# A minibinder against a bacterial purine nucleosidase

A tryptophan, the second of two in a row on a surface loop, is the landmark of this site on a bacterial purine nucleosidase. The site also takes in a loop bearing a phenylalanine and a strand that presents a methionine and a valine. The binder, a 68-residue minibinder, meets this surface mainly with its first and third helices.

Target sequence: MAQKIIIDTDPGQDDAVAILLALASREIDLLGITAVAGNVPLDLTQRNARQVVELAGRVTPVFAGCDAPLARPLVTAEHVHGKTGLDGIALPEPGLPLQSQHGVDFIIETLRREAPDSVTLCALGPLTNIATAFERAPDIVERVQRIVLMGGGCFEGGNITPAAEFNIYVDPEAAKIVFGCGRPITVLPLDATHKALTSRDWIATMRGMGRIGEVVASWTDFFERFDVAKYGSEGAPLHDPCVIAWLLRPELFKGREINVEIETGSELTLGMTVADWWGVTDRPANALFIGDVDRDGFFDLLTERIGRL

Starting binder sequence: MKKPTPLIKAVIRNRIQALQYVLKYGTPEDRREARRLIRMLRRAYRGNELEFAEAIIPARDFFRKYFR

This is the structural model for those sequences.
Amino acid sequence: MAQKIIIDTDPGQDDAVAILLALASREIDLLGITAVAGNVPLDLTQRNARQVVELAGRVTPVFAGCDAPLARPLVTAEHVHGKTGLDGIALPEPGLPLQSQHGVDFIIETLRREAPDSVTLCALGPLTNIATAFERAPDIVERVQRIVLMGGGCFEGGNITPAAEFNIYVDPEAAKIVFGCGRPITVLPLDATHKALTSRDWIATMRGMGRIGEVVASWTDFFERFDVAKYGSEGAPLHDPCVIAWLLRPELFKGREINVEIETGSELTLGMTVADWWGVTDRPANALFIGDVDRDGFFDLLTERIGRL
Amino acid sequence: MKKPTPLIKAVIRNRIQALQYVLKYGTPEDRREARRLIRMLRRAYRGNELEFAEAIIPARDFFRKYFR
Repeated sequence: MAQKIIIDTDPGQDDAVAILLALASREIDLLGITAVAGNVPLDLTQRNARQVVELAGRVTPVFAGCDAPLARPLVTAEHVHGKTGLDGIALPEPGLPLQSQHGVDFIIETLRREAPDSVTLCALGPLTNIATAFERAPDIVERVQRIVLMGGGCFEGGNITPAAEFNIYVDPEAAKIVFGCGRPITVLPLDATHKALTSRDWIATMRGMGRIGEVVASWTDFFERFDVAKYGSEGAPLHDPCVIAWLLRPELFKGREINVEIETGSELTLGMTVADWWGVTDRPANALFIGDVDRDGFFDLLTERIGRL
Repeated sequence: MKKPTPLIKAVIRNRIQALQYVLKYGTPEDRREARRLIRMLRRAYRGNELEFAEAIIPARDFFRKYFR
């Protein structure tokens, strides 16, 4: 029986690969895609999501969500993803329409309509849409099966500040709401995603796999420029596909059930994920915090599934 | 300069505990760095948020190398 999910996303090249992985996998019933402002402004994230669905030859509905964080100005990652958010290759303007329903309303109505404990929320960007849905409609929180999110870091620290990872930093108030919601949460943080590094061999494999593989290779080439320039890494971490990969093959990942809190009270540490890995506090566990991934298994999965498209 | 919040103190305690593991099982080079980082983190614990911000960078770089 296929897992029902909503992908909440701010495409980016890594979001796009995650969406393709989900669309390629029969184990997943993707009910819809909600766009959020993050890597680029909302006008681009919703357009980019529609391009990705269309590239895959699919008609999955795409909804525009929130265009700004709950309490602070939007910070983007255009220096990483380019001005379009999907720089690396030109895709046609999407013919796939944007749905008229607001993405937050889609989340709420879907959770009310579907059976309790049956829909997983997959968050690839800032948590603004999910937090807004939970605050606007508290009745739907207990209906969520789980939240699987890319964000944060423990021993890896951050990627936008020394302490903070981008998705959490953009909307730390939203992250605090989500981590406090009381539902099962799986976190794919930098501690895991920094081990999911692309390689030249993998990119070459993608480039030889037809149109979609060539597009993935071109996105990956562009995306690598940031990590090589800033950190001297040998490849780009594919952050967001780890979310979908965990749903498909959770045995590729290792983690701990721990307490996770979000720092919102200090300018120097704003958006820091406070992961209590060693249990030094009395706070109860609220998340499965992933710390490791089988890199070869992860890229074998990506290659095999994207090859089906 | 603000004193470390309870959340920052929890981060410091988690880092020190990880470094104490390194003191027990690490190479002589790693143990030497772990001792240095523990001193920095203990100073930050008693001190302020700026001292923590300055300690977090070398601690992050060490953990990225050690846990690879």

All structures and binding effects here are computed, not measured. Each step mutates the working design, the best variant so far, and is compared with it.

## Polar contacts with the target's loops

Step 1. A colleague thinks that N to Y at position 14, together with E to Q at position 49, weakens the binder's hold on the target. Is that so?

Prediction: Yes, binding is expected to be far poorer. In helix 1, binder N14 hydrogen-bonds to target D276 and to the backbone of W277 and W278. In helix 3, binder E49 hydrogen-bonds to target S266. The variant cannot be placed reliably on the target. A tyrosine may be too bulky for the space the small amide occupies, but either mutation could be responsible. Neither is kept.

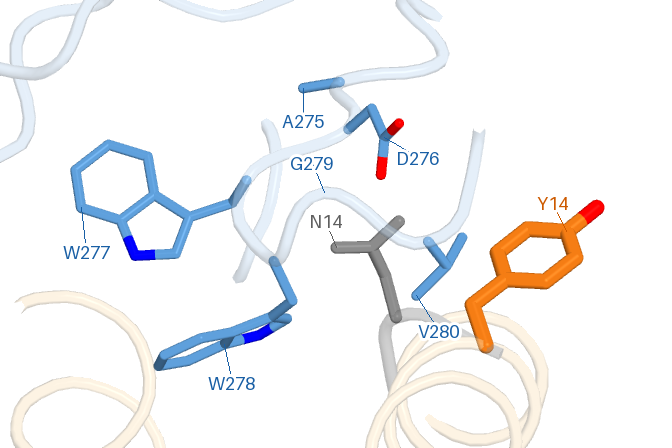
N to Y at position 14, with the old side chain in gray, the new one in orange and target residues A275 to V280 in blue. Dashes in these pictures mark polar contacts in a single prediction; the text goes by what most predictions agree on, which may be fewer bonds.

Step 2. If you try L to P at position 50 with R to K at position 64, what outcome do you anticipate?

Prediction: A steep decline in modelled binding. Binder L50 only grazes target L268, whereas binder R64 forms a salt bridge with target E156 and hydrogen-bonds to the backbone of E156 and G158. No dependable bound arrangement emerges for the variant. Proline may distort helix 3, and lysine cannot reproduce arginine's spread of hydrogen bonds, but the two effects are not separated. The working design stays as it is.

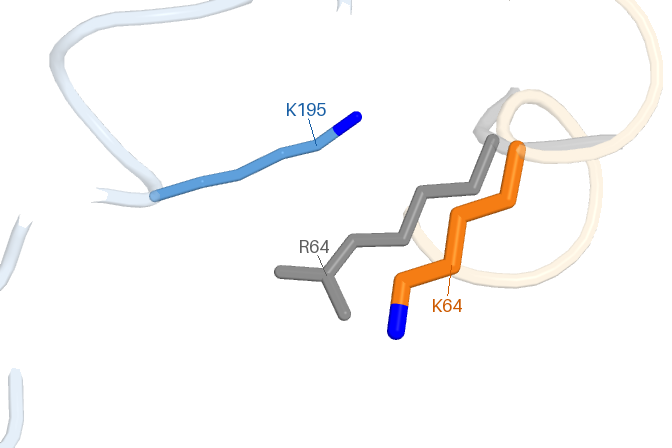
R to K at position 64, with the old binder laid onto the new pose and target K195 drawn.

Step 3. Might R to Q at position 15 be expected to weaken binding?

Prediction: Yes, far poorer binding is expected. From helix 1, binder R15 hydrogen-bonds to the backbone of target C154 and lies against F155. The shorter glutamine makes no lasting contact. Binder N14 also loses its hydrogen bond to target D276, and binder I56 its contact with target A163, which suggests that in this design the mutation loosens the fit of both helices. R15 stays.

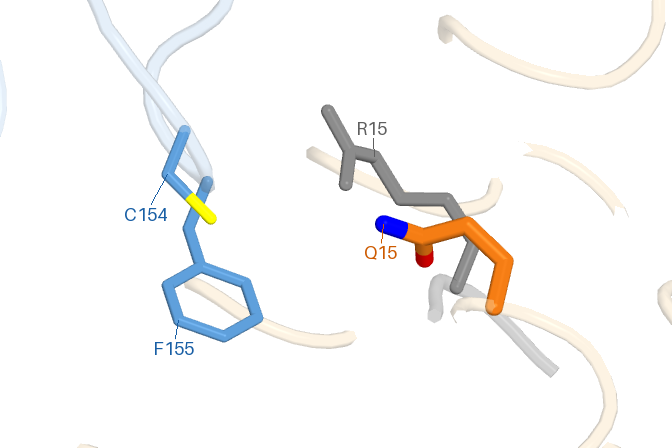
R to Q at position 15, beside target C154 and F155.

## The face of helix 3

Step 4. Is binding gained or reduced with F to H at position 52?

Prediction: Computed binding is greatly reduced. Binder F52 rests on target T269 and M272, and with histidine there the model finds no convincing complex. The smaller, more polar ring is probably a poor partner for the methionine side chain and the threonine methyl group. The mutation is dropped.

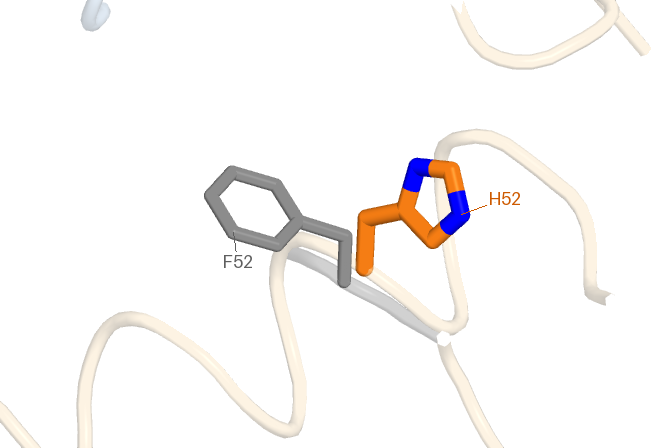
F to H at position 52, with the old binder laid onto the new pose and no target residue near enough to be drawn.

Step 5. Can you explain what R to L at position 60, combined with R to A at position 64, does to binding?

Prediction: It severely impairs predicted binding. Binder R60 lies along target E156 and G157, one helical turn from R64 and its salt bridge to E156. The variant's position on the target is uncertain. Removing two positive charges beside a glutamate, along with the hydrogen bonds of R64, is a plausible cause, though each mutation's share is unknown. Both arginines stay.

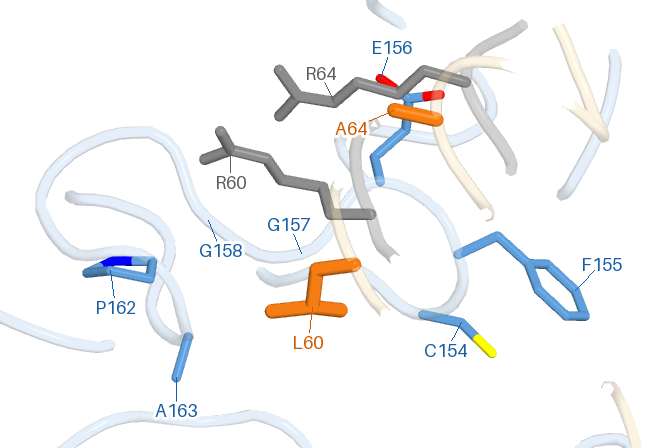
R to L at position 60 and R to A at position 64, near target C154 to G158, P162 and A163.

Step 6. Is a colleague justified in thinking that the variant with I to F at position 56 binds more poorly than the working design?

Prediction: No, it is predicted to bind more strongly. Binder I56 touches target P162, A163 and M272, while F56 keeps only A163. Elsewhere, binder L7 gains contact with target E263, and binder F52 loses target M272. The larger ring may fill the space better, but the contacts alone do not explain the gain. F56 enters the working design.

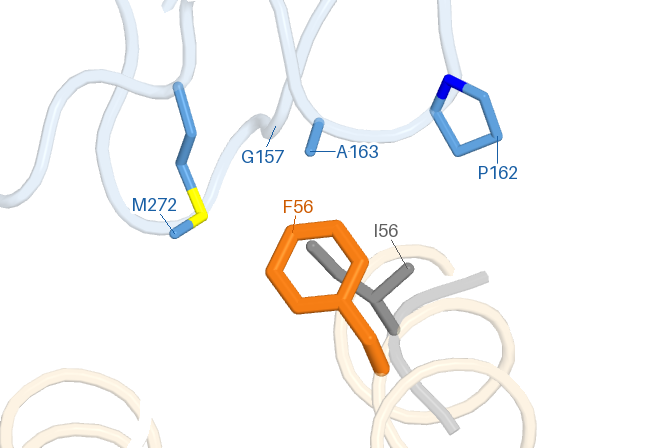
I to F at position 56, among target G157, P162, A163 and M272.

## The target's strands and nearby loops

Step 7. What would you anticipate for binding with L to F at position 7?

Prediction: A large computed decline. Binder L7, early in helix 1, sits against target strand residues E261, E263 and V274. With phenylalanine, no trustworthy placement is found. The strands may leave too little room for a rigid aromatic ring. L7 is retained.

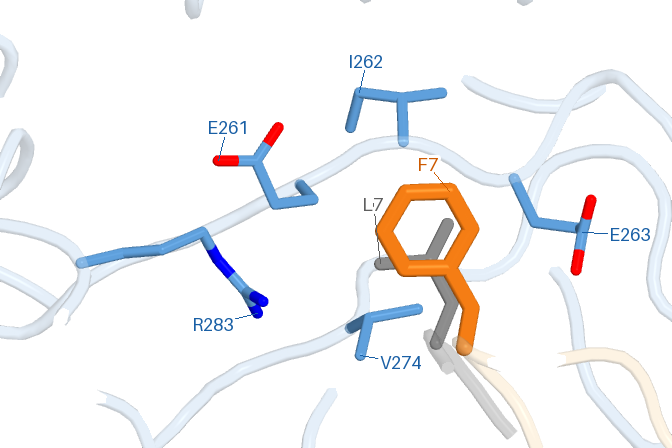
L to F at position 7, facing target E261, E263 and V274.

Step 8. Might the variant with L to I at position 7 be expected to bind more poorly?

Prediction: Yes, much poorer binding is expected. The leucine's contacts with target E261, E263 and V274 again give way to an unreliable model of the complex. Isoleucine matches leucine in size but branches closer to the backbone, so shape seems to matter here as well as bulk. The working design is unchanged.

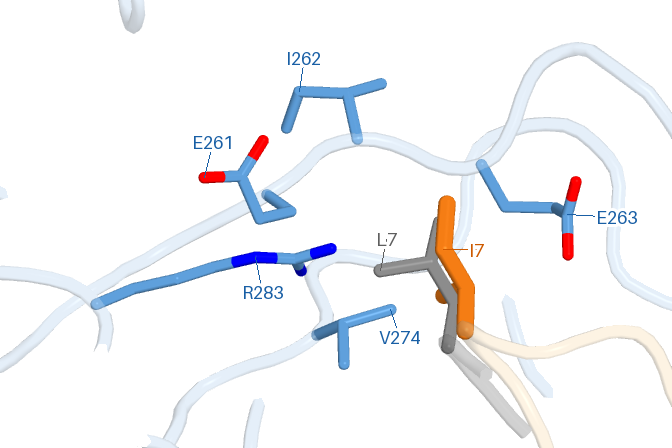
L to I at position 7, facing target E261, E263 and V274.

Step 9. Does A to M at position 53 bring a gain or a reduction in binding?

Prediction: A gain in modelled binding. Binder A53, in helix 3, has no persistent contact with the target, whereas methionine reaches target P162 and L268. Binder F52 and F56 both pick up target M272, although binder L7 loses target E263. The long, flexible side chain probably fills a nonpolar gap between two target loops. M53 is carried forward with F56.

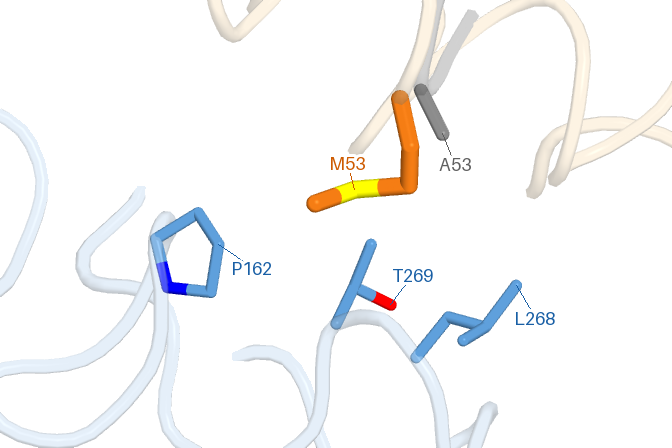
A to M at position 53, near target P162, L268 and T269.

## Along helix 1

Step 10. What does N to Q at position 14, together with R to Q at position 15, do to binding, and why?

Prediction: It leaves predicted binding about the same. Binder Q14 gives up the hydrogen bond to target D276, keeps those to the backbone of W277 and W278, adds one to the backbone of A275, and reaches F155. Binder Q15 loses the bond to target C154 and only brushes F155, while binder R13 loses its bond to the backbone of target V280.

Q15 alone is very costly in step 3, so Q14 may be compensating. However, F56 and M53 are now present and could also cushion the loss. Neither glutamine is adopted.

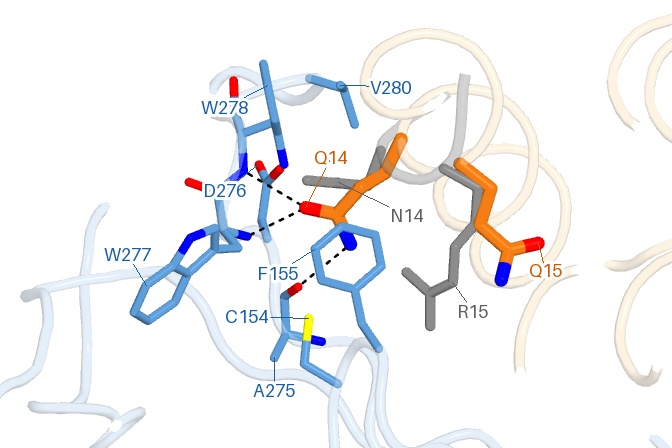
N to Q at position 14 and R to Q at position 15, with target C154, F155, A275 to W278 and V280.

Step 11. A colleague suspects that L to I at position 7 with I to G at position 8 binds more poorly than the working design. Do you agree?

Prediction: Yes, computed binding is far weaker. Binder L7 touches target E261 and V274, but isoleucine holds only V274. Binder I8 lies against target E263 and T269, whereas glycine scarcely reaches E263. Binder F67 also loses target F155. Glycine removes a nonpolar side chain and may destabilize the helix, but I7 already fares badly alone in step 8, so the cost of G8 is unclear. Both mutations are discarded.

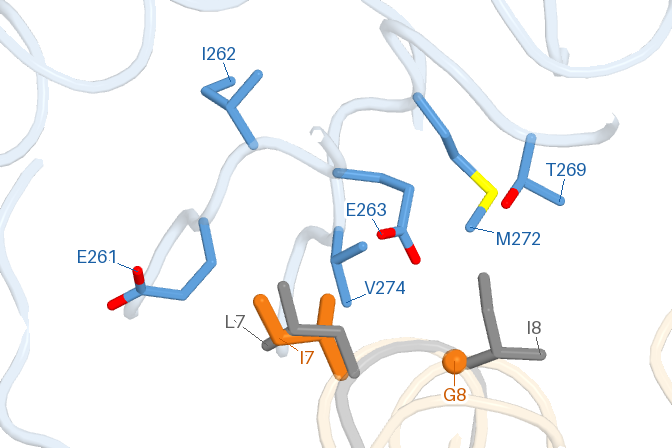
L to I at position 7 and I to G at position 8, over target E261, E263, T269 and V274.

Step 12. If you try N to H at position 14, what do you expect?

Prediction: Essentially no change in modelled binding. Binder H14 preserves the hydrogen bonds to the backbone of target W277 and W278 and adds contact with F155, but no longer hydrogen-bonds to D276. Nearby, binder R13 lets go of target V280, and binder Q17 shifts from target W278 to V280. Asparagine, glutamine and histidine all bond to the same stretch of backbone, which may be why each is tolerated. N14 stays.

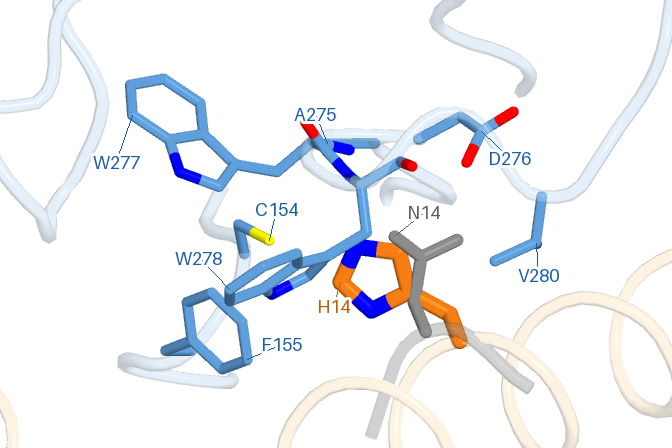
N to H at position 14, beside target F155, D276, W277, W278 and V280.

Step 13. Might Q to M at position 17 be expected to weaken binding?

Prediction: No, similar binding is expected. Binder Q17 leans on target W278. Methionine does too and adds target V280, while binder A18 loses its contact with W278. The gain and loss may simply cancel. The working design keeps Q17.

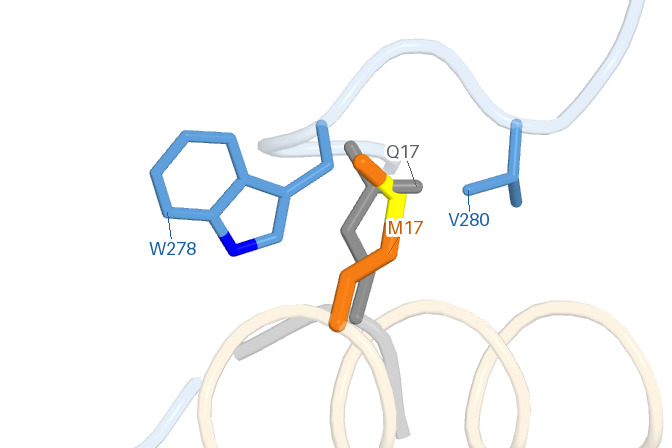
Q to M at position 17, next to target W278 and V280.

Step 14. Is binding gained or reduced with R to H at position 15 plus Y to E at position 21?

Prediction: Binding is predicted to improve. Binder H15 trades arginine's hydrogen bond to the backbone of target C154 for close packing against that residue, and still touches F155. Binder E21 lies against target W278, as the tyrosine does. Binder F56 gains target G157, while binder N14 loses its hydrogen bond to target D276 and its contact with V280. A compact ring may suit the surface of C154 and F155, but the benefit cannot be assigned to either mutation alone. Both are kept.

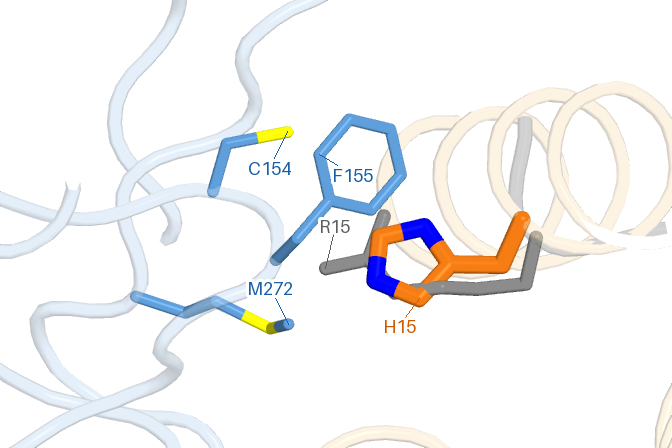
R to H at position 15, with target C154, F155 and M272.

## The whole interface

The best design overall comes from step 14 and carries H15, E21, M53 and F56. It is predicted to bind far better than the starting design, and its interface is modelled with confidence.

Final binder sequence: MKKPTPLIKAVIRNHIQALQEVLKYGTPEDRREARRLIRMLRRAYRGNELEFMEAFIPARDFFRKYFR

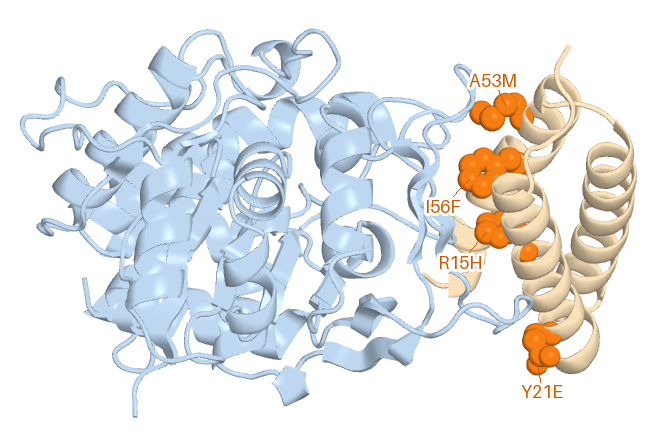
The whole final complex, with the target in pale blue, the binder in pale orange and the side chains that differ from the start as orange spheres.

In binder helix 1, the predictions favor leucine at position 7 against the target's strands. At position 14, they favor a modest polar side chain that hydrogen-bonds to the backbone of target W277 and W278. Histidine at 15, against target C154 and F155, and glutamate at 21, against W278, are supported only as a pair. Position 17 accepts glutamine or methionine.

In helix 3, they favor large nonpolar side chains: binder F52, M53 and F56 together cover target P162, A163, T269 and M272. They also favor keeping arginines at 60 and 64 beside target E156, though neither is tested alone.

The predictions argue against phenylalanine or isoleucine at binder position 7, histidine at 52 and, at least in the starting design, glutamine at 15. Tyrosine at 14, proline at 50 and glycine at 8 also deserve caution, though each appears only alongside another mutation.